Side-chain swaps in a minibinder against a bacterial PIN domain-containing protein

Target sequence: MKALVDTNIIIDALTGREPFREAAEEIFMLAANQIEDLYITASSAIDIYYLIRKHLHDSEQAKNAISKLFELFYILDVTSEDCRQALLLDIKDYEDAVISCCASCNQMDYIVTRNIKDYNESKIKAVLPDEFIKFVSGEE

Starting binder, 65 residues: MTKDEERVLGHNIFAATPIAALQNGMGLDDFVENMTEEQYEKVMKWAYFKLELYKLIVKHKKENQ

Predicted complex (target, then binder):
């Protein structure tokens, strides 16, 4: 099973943001153990880099952190076609629209996000991180 | 502890370390070089706790094969 993890899930884990922290940390555990094929987009990696750099005030440490993310998650290329197609989607946030196009083009089974409403018009099913963990573990 | 469980624990530590570093406002190299005993214990607690989730997932996958 292939799932694309949106930027906010990664940030929730790295910043310890409650109440989202625990489920986001469990997503990292799934990635580290390759229990499922977990992906982030190249555009998400750039966003995460700048958020870490802002937090640490240290670009070298931000690069080191991104390097670790690349060891945990598969990275999807974001193409000019993804960006063009995103303009045609009825998804309010343009970055979310690009993520949706990238997920569709790469045949993802799910988008893991806390903001399911942001992906209402996505061809790829959006799921909450705690629902995704329950699904993978067989809990209801 | 089985060899598979040891491998999973190692993977969990690998994931927990950058999470713990950034949650403590530290760069990864700084955290690894300067990790306090308390910080180390929290990383290990996380890694062992998530091992239980791993066991549940493996059981579920075996039941659906």
């Amino acid at each position: 099973m292939k799932a694309l993890v949106d930027t906010n899930i990664i940030i929730d884990a790295l910043t310890g943001r409650e109440p989202f922290r625990e489920a986001a940390e469990e997503i990292f555990m799934l990635a580290a153990n390759q229990i499922e094929d977990l992906y982030i987009t190249a555009s998400s990696a750039i966003d995460i880099y700048y958020l870490i750099r802002k937090h640490l005030h240290d670009s070298e440490q931000a690069k080191n952190a991104i390097s670790k993310l690349f060891e945990l998650f598969y990275i999807l290329d974001v193409t000019s076609e993804d960006c063009r197609q995103a303009l045609l989607l009825d998804i309010k946030d343009y970055e979310d629209a690009v993520i949706s196009c990238c997920a569709s083009c790469n045949q993802m089974d799910y988008i893991v996000t806390r903001n399911i409403k942001d992906y209402n018009e996505s061809k790829i099913k959006a799921v909450l991180p705690d629902e995704f963990i329950k699904f993978v573990s067989g809990e209801e | 502890m089985t060899k598979d469980e040891e491998r999973v624990l190692g993977h969990n530590i690998f994931a927990a370390t950058p999470i713990a570093a950034l949650q403590n406002g530290m760069g990864l190299d700084d955290f690894v070089e300067n990790m306090t005993e308390e910080q180390y214990e929290k990383v290990m607690k996380w890694a062992y706790f998530k091992l239980e989730l791993y066991k549940l997932i493996v059981k579920h996958k075996k039941e659906n094969q």

The site on this PIN domain-containing protein is mostly helical. The binder's first helix lies across a hydrophobic surface that includes target Leu14, Phe28, Ile52, Leu56 and Leu72, and hydrogen-bonds to target Glu25 and Asn33. Its second helix meets target Gln61, Asn64 and Lys68. Its third runs over target Met29, Ile35 and Val136, along a stretch bordered by glutamates. All structures and binding outcomes here are computational estimates, and none has been measured.

Each design is made from the best one so far, the incumbent, and compared with it.

The first design is F49K, in the third helix, where binder Phe49 only grazes target Glu22. Predicted binding is improved, and this becomes the incumbent. Lys49 forms a salt bridge with Glu22, while binder Lys50 picks up another with target Glu139. A positive charge probably makes better use of this acidic edge than an aromatic ring with little to rest on.

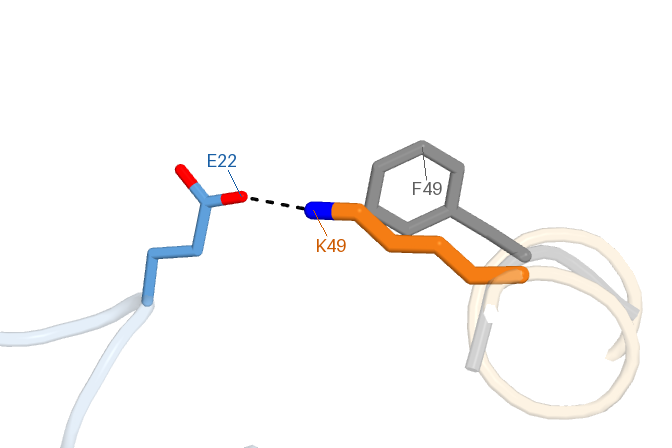
F49K beside target Glu22, with the old side chain in gray, the new one in orange and target residues in blue. In every panel, a dashed line is a polar contact in that particular model; a bond that most other predictions lack is treated as absent in the text.

N12L replaces a first-helix asparagine that hydrogen-bonds to target Asn33 and rests against target Met29. The design scores far below the incumbent. Leu12 still touches Met29 but has no side-chain group that can bond to Asn33. Since the two residues are similar in size, the missing amide is the likely cause.

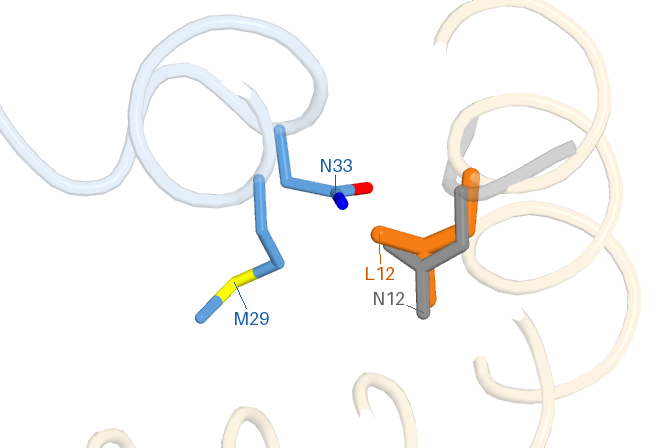
N12L with target Met29 and Asn33.

N12Y puts an aromatic ring in place of the same partner of target Asn33 and Met29. The predicted loss is large, and the binder cannot be placed reliably on the target. Tyrosine can hydrogen-bond, but its hydroxyl sits much farther from the backbone, so the position seems to need short reach as well as polarity.

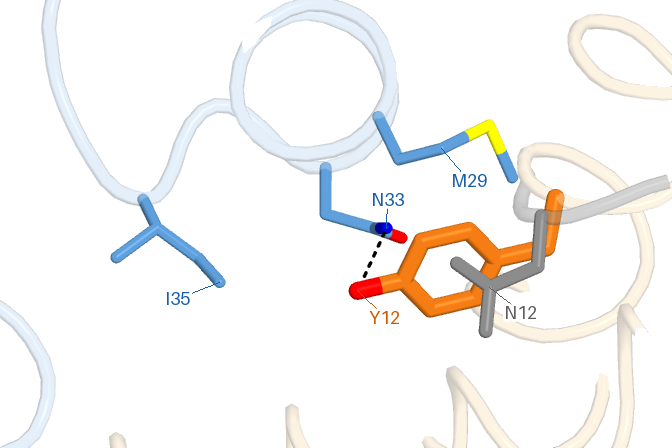
N12Y near target Met29, Asn33 and Ile35.

F14L shrinks a first-helix side chain that lies against target Lys68, Glu71 and Leu72. Predicted binding is essentially unchanged, and the incumbent keeps Phe14. Leu14 makes no consistent contact with the target, which suggests that the ring's particular contacts are dispensable, at least when another hydrophobic residue takes its place.

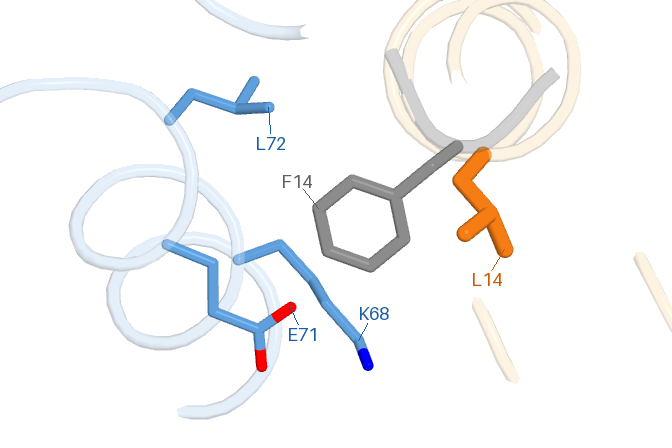
F14L with target Lys68, Glu71 and Leu72.

K50S+H60K alters the third helix. Binder Lys50 forms salt bridges with target Glu26 and Glu139, while His60 has no settled partner in the incumbent. The design scores about level, and neither swap is kept. Ser50 touches target Met29 and hydrogen-bonds to Asn33, and Lys60 bonds to the backbone of target Phe135. The new hydrogen bonds may offset the lost charge pairs, though the two effects cannot be separated.

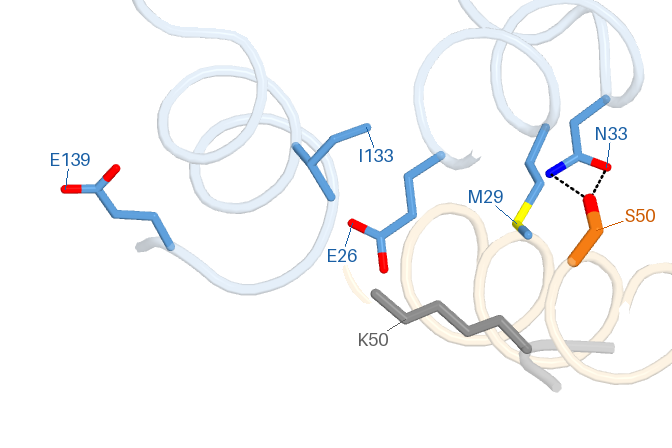
K50S among target Glu26, Met29, Asn33, Ile133 and Glu139.

I57Q changes the third-helix isoleucine that sits against target Ile35. Predicted binding is sharply reduced, and no dependable bound arrangement emerges. The likely trouble is that glutamine brings an amide, which is costly to bury without a partner, to a contact between two hydrocarbon side chains.

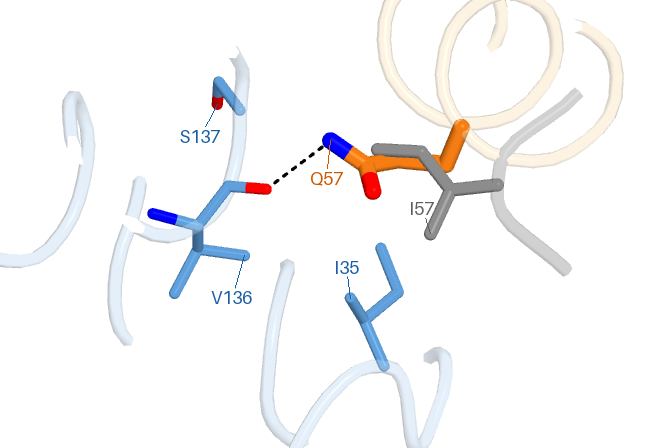
I57Q with target Ile35, Val136 and Ser137.

F14N returns to the binder ring that touches target Lys68, Glu71 and Leu72. It scores far below the incumbent, with a placement too uncertain to read contacts from. Leucine is tolerated here and asparagine is not, so hydrophobic character or support for the helix, both of which asparagine lacks, may matter more than the ring itself.

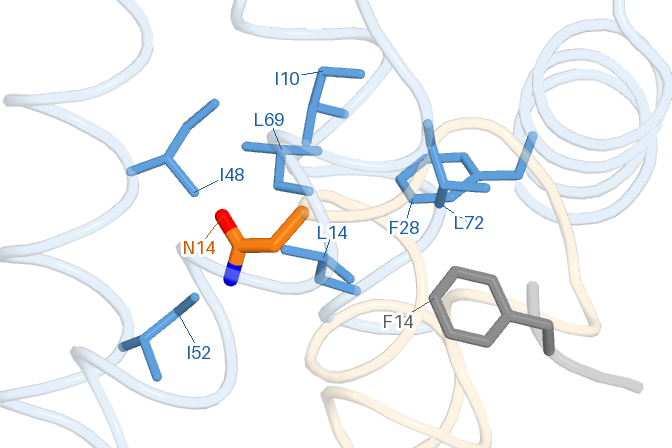
F14N laid onto the incumbent's pose, with target residues including Leu14, Phe28, Ile52 and Leu72.

In V58Y, a third-helix valine that only brushes target Asn33 becomes tyrosine. The swap is expected to hurt considerably, and the modelled complex is unreliable. The valine's marginal contact does not explain this. A bulky ring might crowd the interface or disturb the binder's own fold.

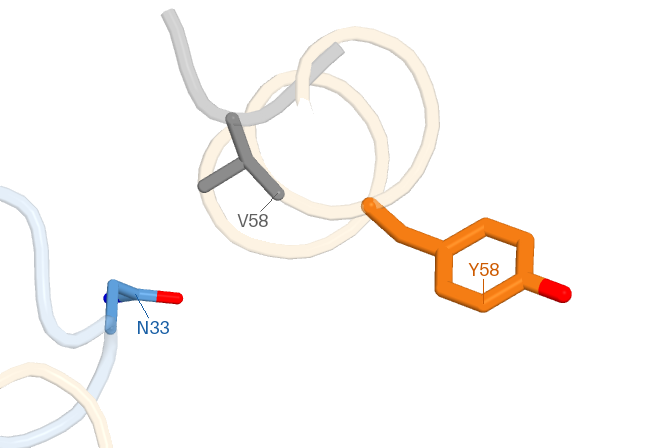
V58Y laid onto the incumbent's pose, near target Asn33.

L22K acts on the first helix, where Leu22 nestles among target Leu14, Ile52 and Leu56 and its backbone hydrogen-bonds to target His55. The result is a large predicted loss, without a well-defined binding position. Lysine would carry a charge into a cluster of nonpolar side chains, probably giving up its surrounding water for little return.

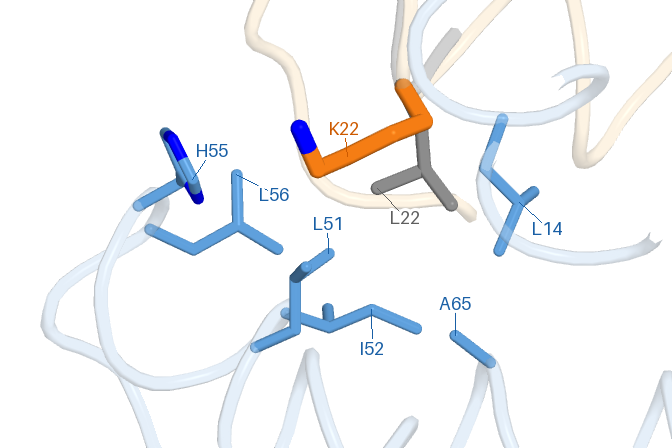
L22K with target residues including Leu14, Ile52, His55 and Leu56.

I57D puts a short acidic side chain where binder Ile57 meets target Ile35. This design scores far below the incumbent, and its contacts cannot be assigned with confidence. As with glutamine, a polar group seems ill suited to this hydrophobic spot. Aspartate is also a poor helix former and adds negative charge near an already acidic surface.

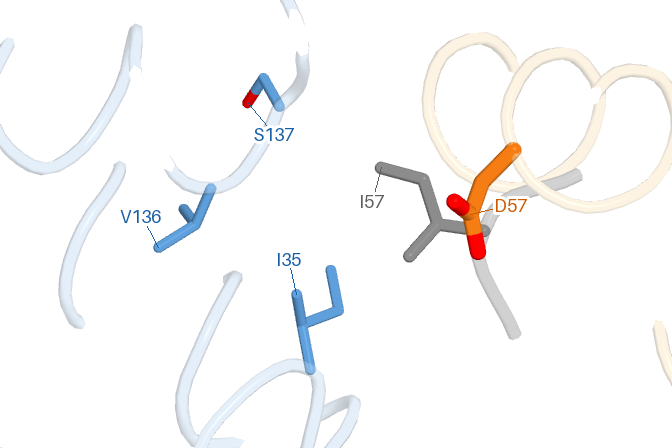
I57D laid onto the incumbent's pose, with target Ile35, Val136 and Ser137.

V8E+D29L changes two lightly engaged binder residues: Val8 in the first helix skims target Asn33, and Asp29 in the second skims target Gln61 and Asn64. Predicted binding is greatly reduced, and the binder finds no convincing position. Such faint contacts do not account for the loss, and either swap or both could be responsible.

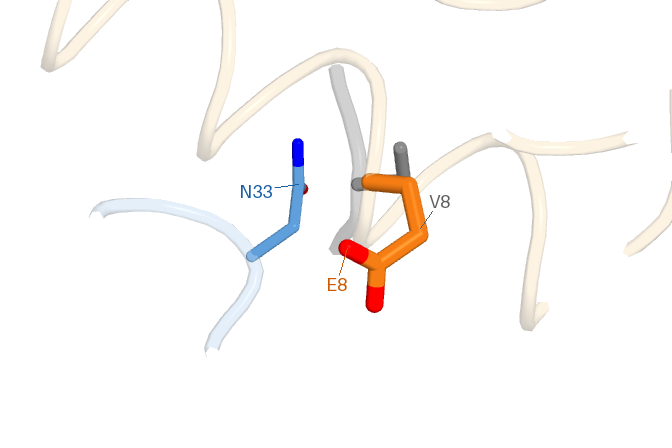
V8E beside target Asn33.

V8P+L22F pairs another swap at binder Val8, on the fringe of target Asn33, with an enlargement of the leucine seated among target Leu14, Ile52 and Leu56. The predicted loss is large, and the bound geometry is uncertain. Proline may disrupt the first helix, and phenylalanine may not fit the leucine's space, but this design cannot distinguish the two.

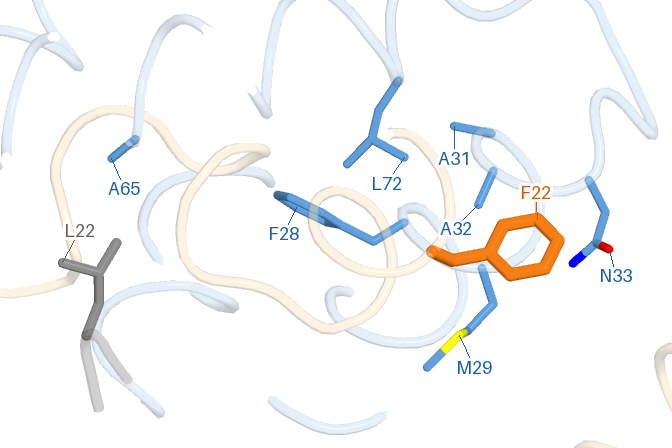
L22F laid onto the incumbent's pose, with target residues including Phe28, Met29, Ala65 and Leu72.

H11R lengthens a first-helix residue that touches target Ala32 and Asn33. The design scores above the incumbent and replaces it, so H11R is carried forward with F49K. Arg11 stays against Ala32 and adds a hydrogen bond to its backbone, while elsewhere binder Asp29 regains a bond to target Asn64. Arginine's long reach and hydrogen-bond donors suit a backbone carbonyl, which plausibly explains the gain.

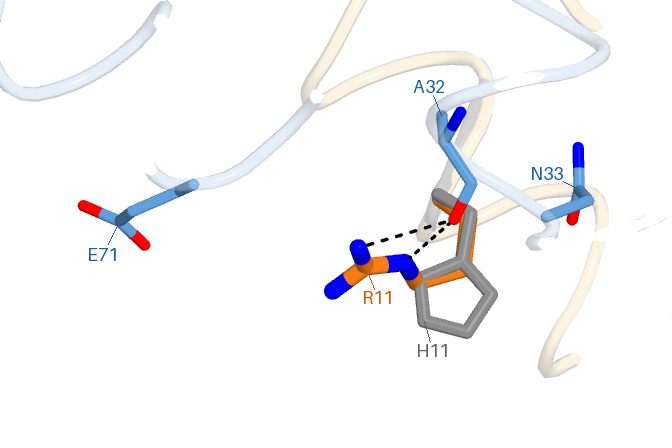
H11R with target Ala32, Asn33 and Glu71.

D29F replaces the second-helix aspartate that now hydrogen-bonds to target Asn64. Predicted binding is reduced. Phe29 leans on Asn64 without bonding to it, although the neighboring binder Asp30 gains a hydrogen bond to target Gln61. This polar patch probably offers a large hydrophobic ring little to bury against.

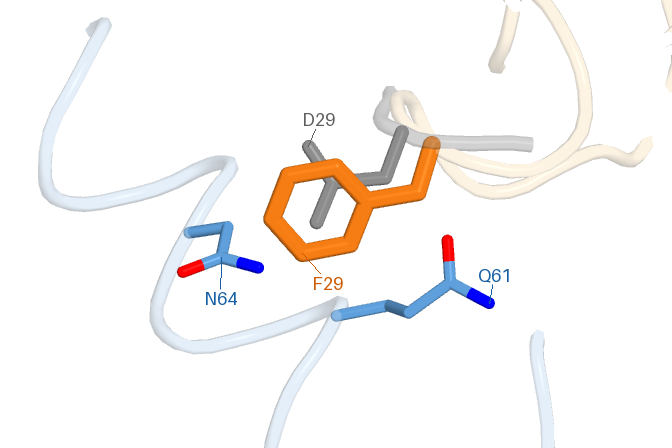
D29F with target Gln61 and Asn64.

Q23S+D29S shortens two polar side chains. Binder Gln23 hydrogen-bonds to target Glu25 and the backbone of Ala13 and touches Gly16, while binder Asp29 bonds to target Asn64. The pair scores below the incumbent. Ser29 finds a different hydrogen bond, to target Gln61, but Ser23 only just reaches target Leu14. Losing the glutamine's network is a plausible cause, though neither swap is tested alone.

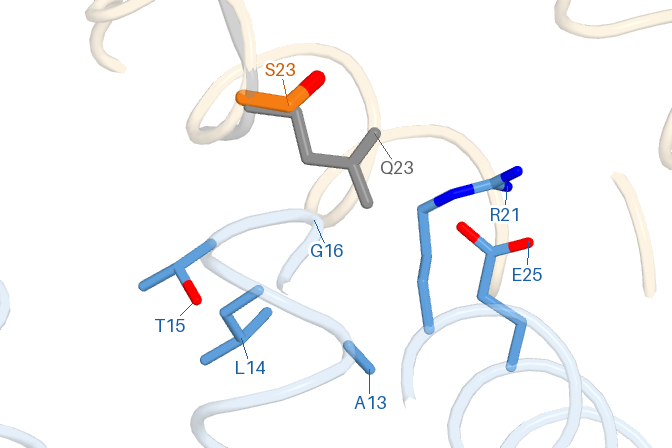
Q23S with target residues including Ala13, Leu14, Gly16 and Glu25.

I57L+H60K edits the far end of the third helix. In the present incumbent, Ile57 fits against target Ile35, Val136 and Ser137, and His60 lies on target Ser137 and Gly138. The combination is expected to hurt a great deal. Leu57 keeps Ile35 and Ser137 but loses Val136, and Lys60 trades the histidine's contacts for a salt bridge with target Glu139. The new charge pair apparently cannot make up for the looser fit.

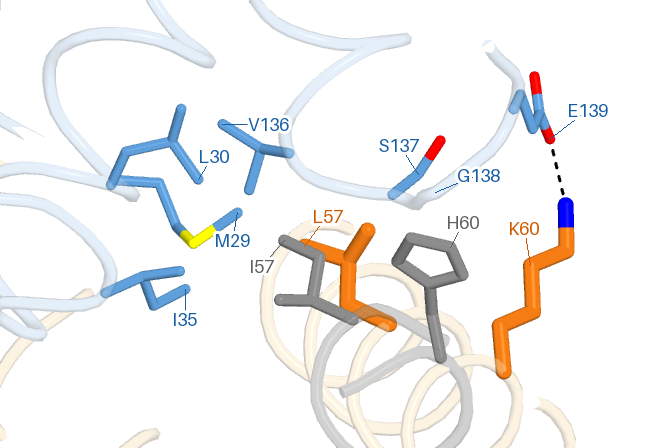
I57L+H60K with target residues including Ile35, Val136, Ser137, Gly138 and Glu139.

I57L+H60L places leucine at both of those binder positions, which together cover target Ile35 and Val136 through Gly138. It scores far below the incumbent. This time Leu57 loses Ile35, and Leu60 touches only Ser137. I57L is common to both losses, and H60K appeared earlier in a level design, so isoleucine's branching may be important. That remains an inference, because His60 is replaced each time too.

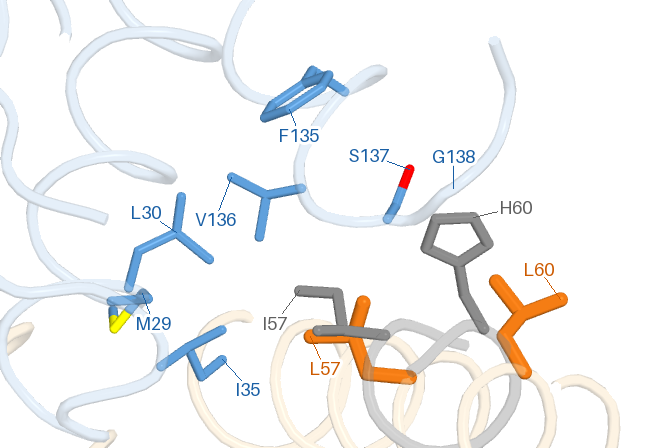
I57L+H60L with target residues including Ile35, Val136, Ser137 and Gly138.

W46S+L56K changes two other third-helix residues. Binder Trp46 hydrogen-bonds to target Glu25 and lies against it and Met29, while binder Leu56 makes glancing contact with target Ser137 and Glu139. The predicted gain is large, and both swaps enter the incumbent. Lys56 forms a salt bridge with Glu139. Ser46 hardly reaches Glu25, but binder Lys50 shifts its salt bridge from target Glu26 to Glu25, and binder Leu53 gains contact with target Ile133. The second helix loses its hydrogen bonds to target Gln61 and Asn64. Removing the tryptophan may open a path for Lys50 while Lys56 adds a charge pair, but neither swap can be credited alone.

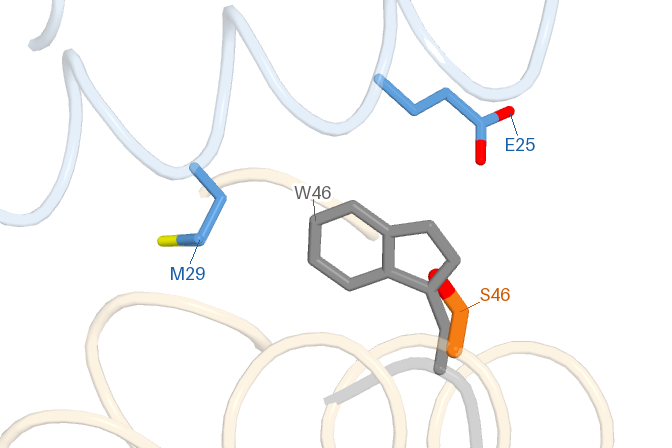
W46S with target Glu25 and Met29.

P18L+L28F swaps binder Pro18 in the first helix and Leu28 in the second, both of which rest on target Lys68. Predicted binding is about the same, so the incumbent stands. Both new side chains keep the Lys68 contact, and Leu18 also reaches target Ala65. This area seems to accept extra hydrophobic bulk without rewarding it.

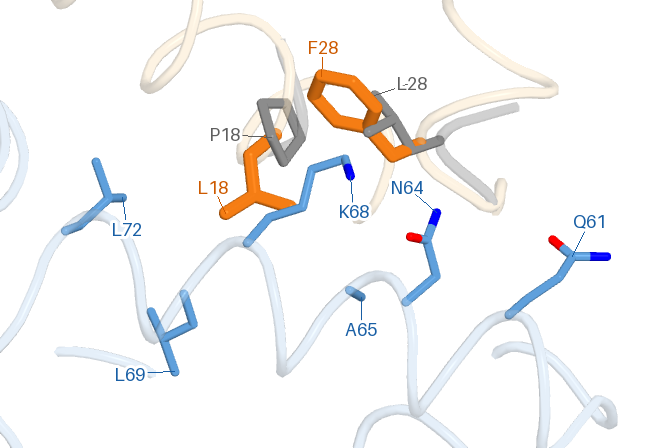
P18L+L28F with target residues including Gln61, Ala65, Lys68 and Leu72.

The best design overall is F49K+H11R+W46S+L56K. Its predicted binding is greatly improved over the start, and its interface is modelled with confidence.

Final binder sequence: MTKDEERVLGRNIFAATPIAALQNGMGLDDFVENMTEEQYEKVMKSAYKKLELYKKIVKHKKENQ

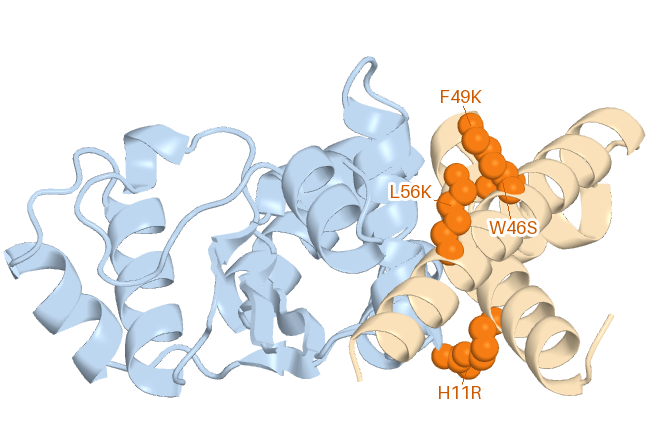
The whole final complex, with the target in pale blue, the binder in pale orange and the side chains that differ from the start as orange spheres.

The predictions favor a binder with closely fitted hydrophobic anchors: leucine at position 22 among target Leu14, Ile52 and Leu56, and isoleucine at 57 against target Ile35 and Val136. Position 14 does about equally well with phenylalanine or leucine. Binder Ile19 and Leu53 cover target Phe28 and Met29 in the model, though neither is varied.

Around those anchors, the predictions favor polar side chains of suitable length: asparagine at 12 for target Asn33, arginine at 11 for the backbone of target Ala32, and probably glutamine at 23 for target Ala13 and Glu25. Along the third helix they favor lysines at 49, 50 and 56, facing target Glu22, Glu25 and Glu139, together with a small residue at 46. Of these third-helix choices, only Lys49 is supported by a single swap.

The changes predicted to be worth avoiding are polar side chains at 14 or 57, a charge at 22, loss of the amide at 12, and aromatic bulk at 29 or 58. Replacing Ile57 and His60 together also fares poorly, as do both pairs that alter Val8, though the share of each swap is unresolved.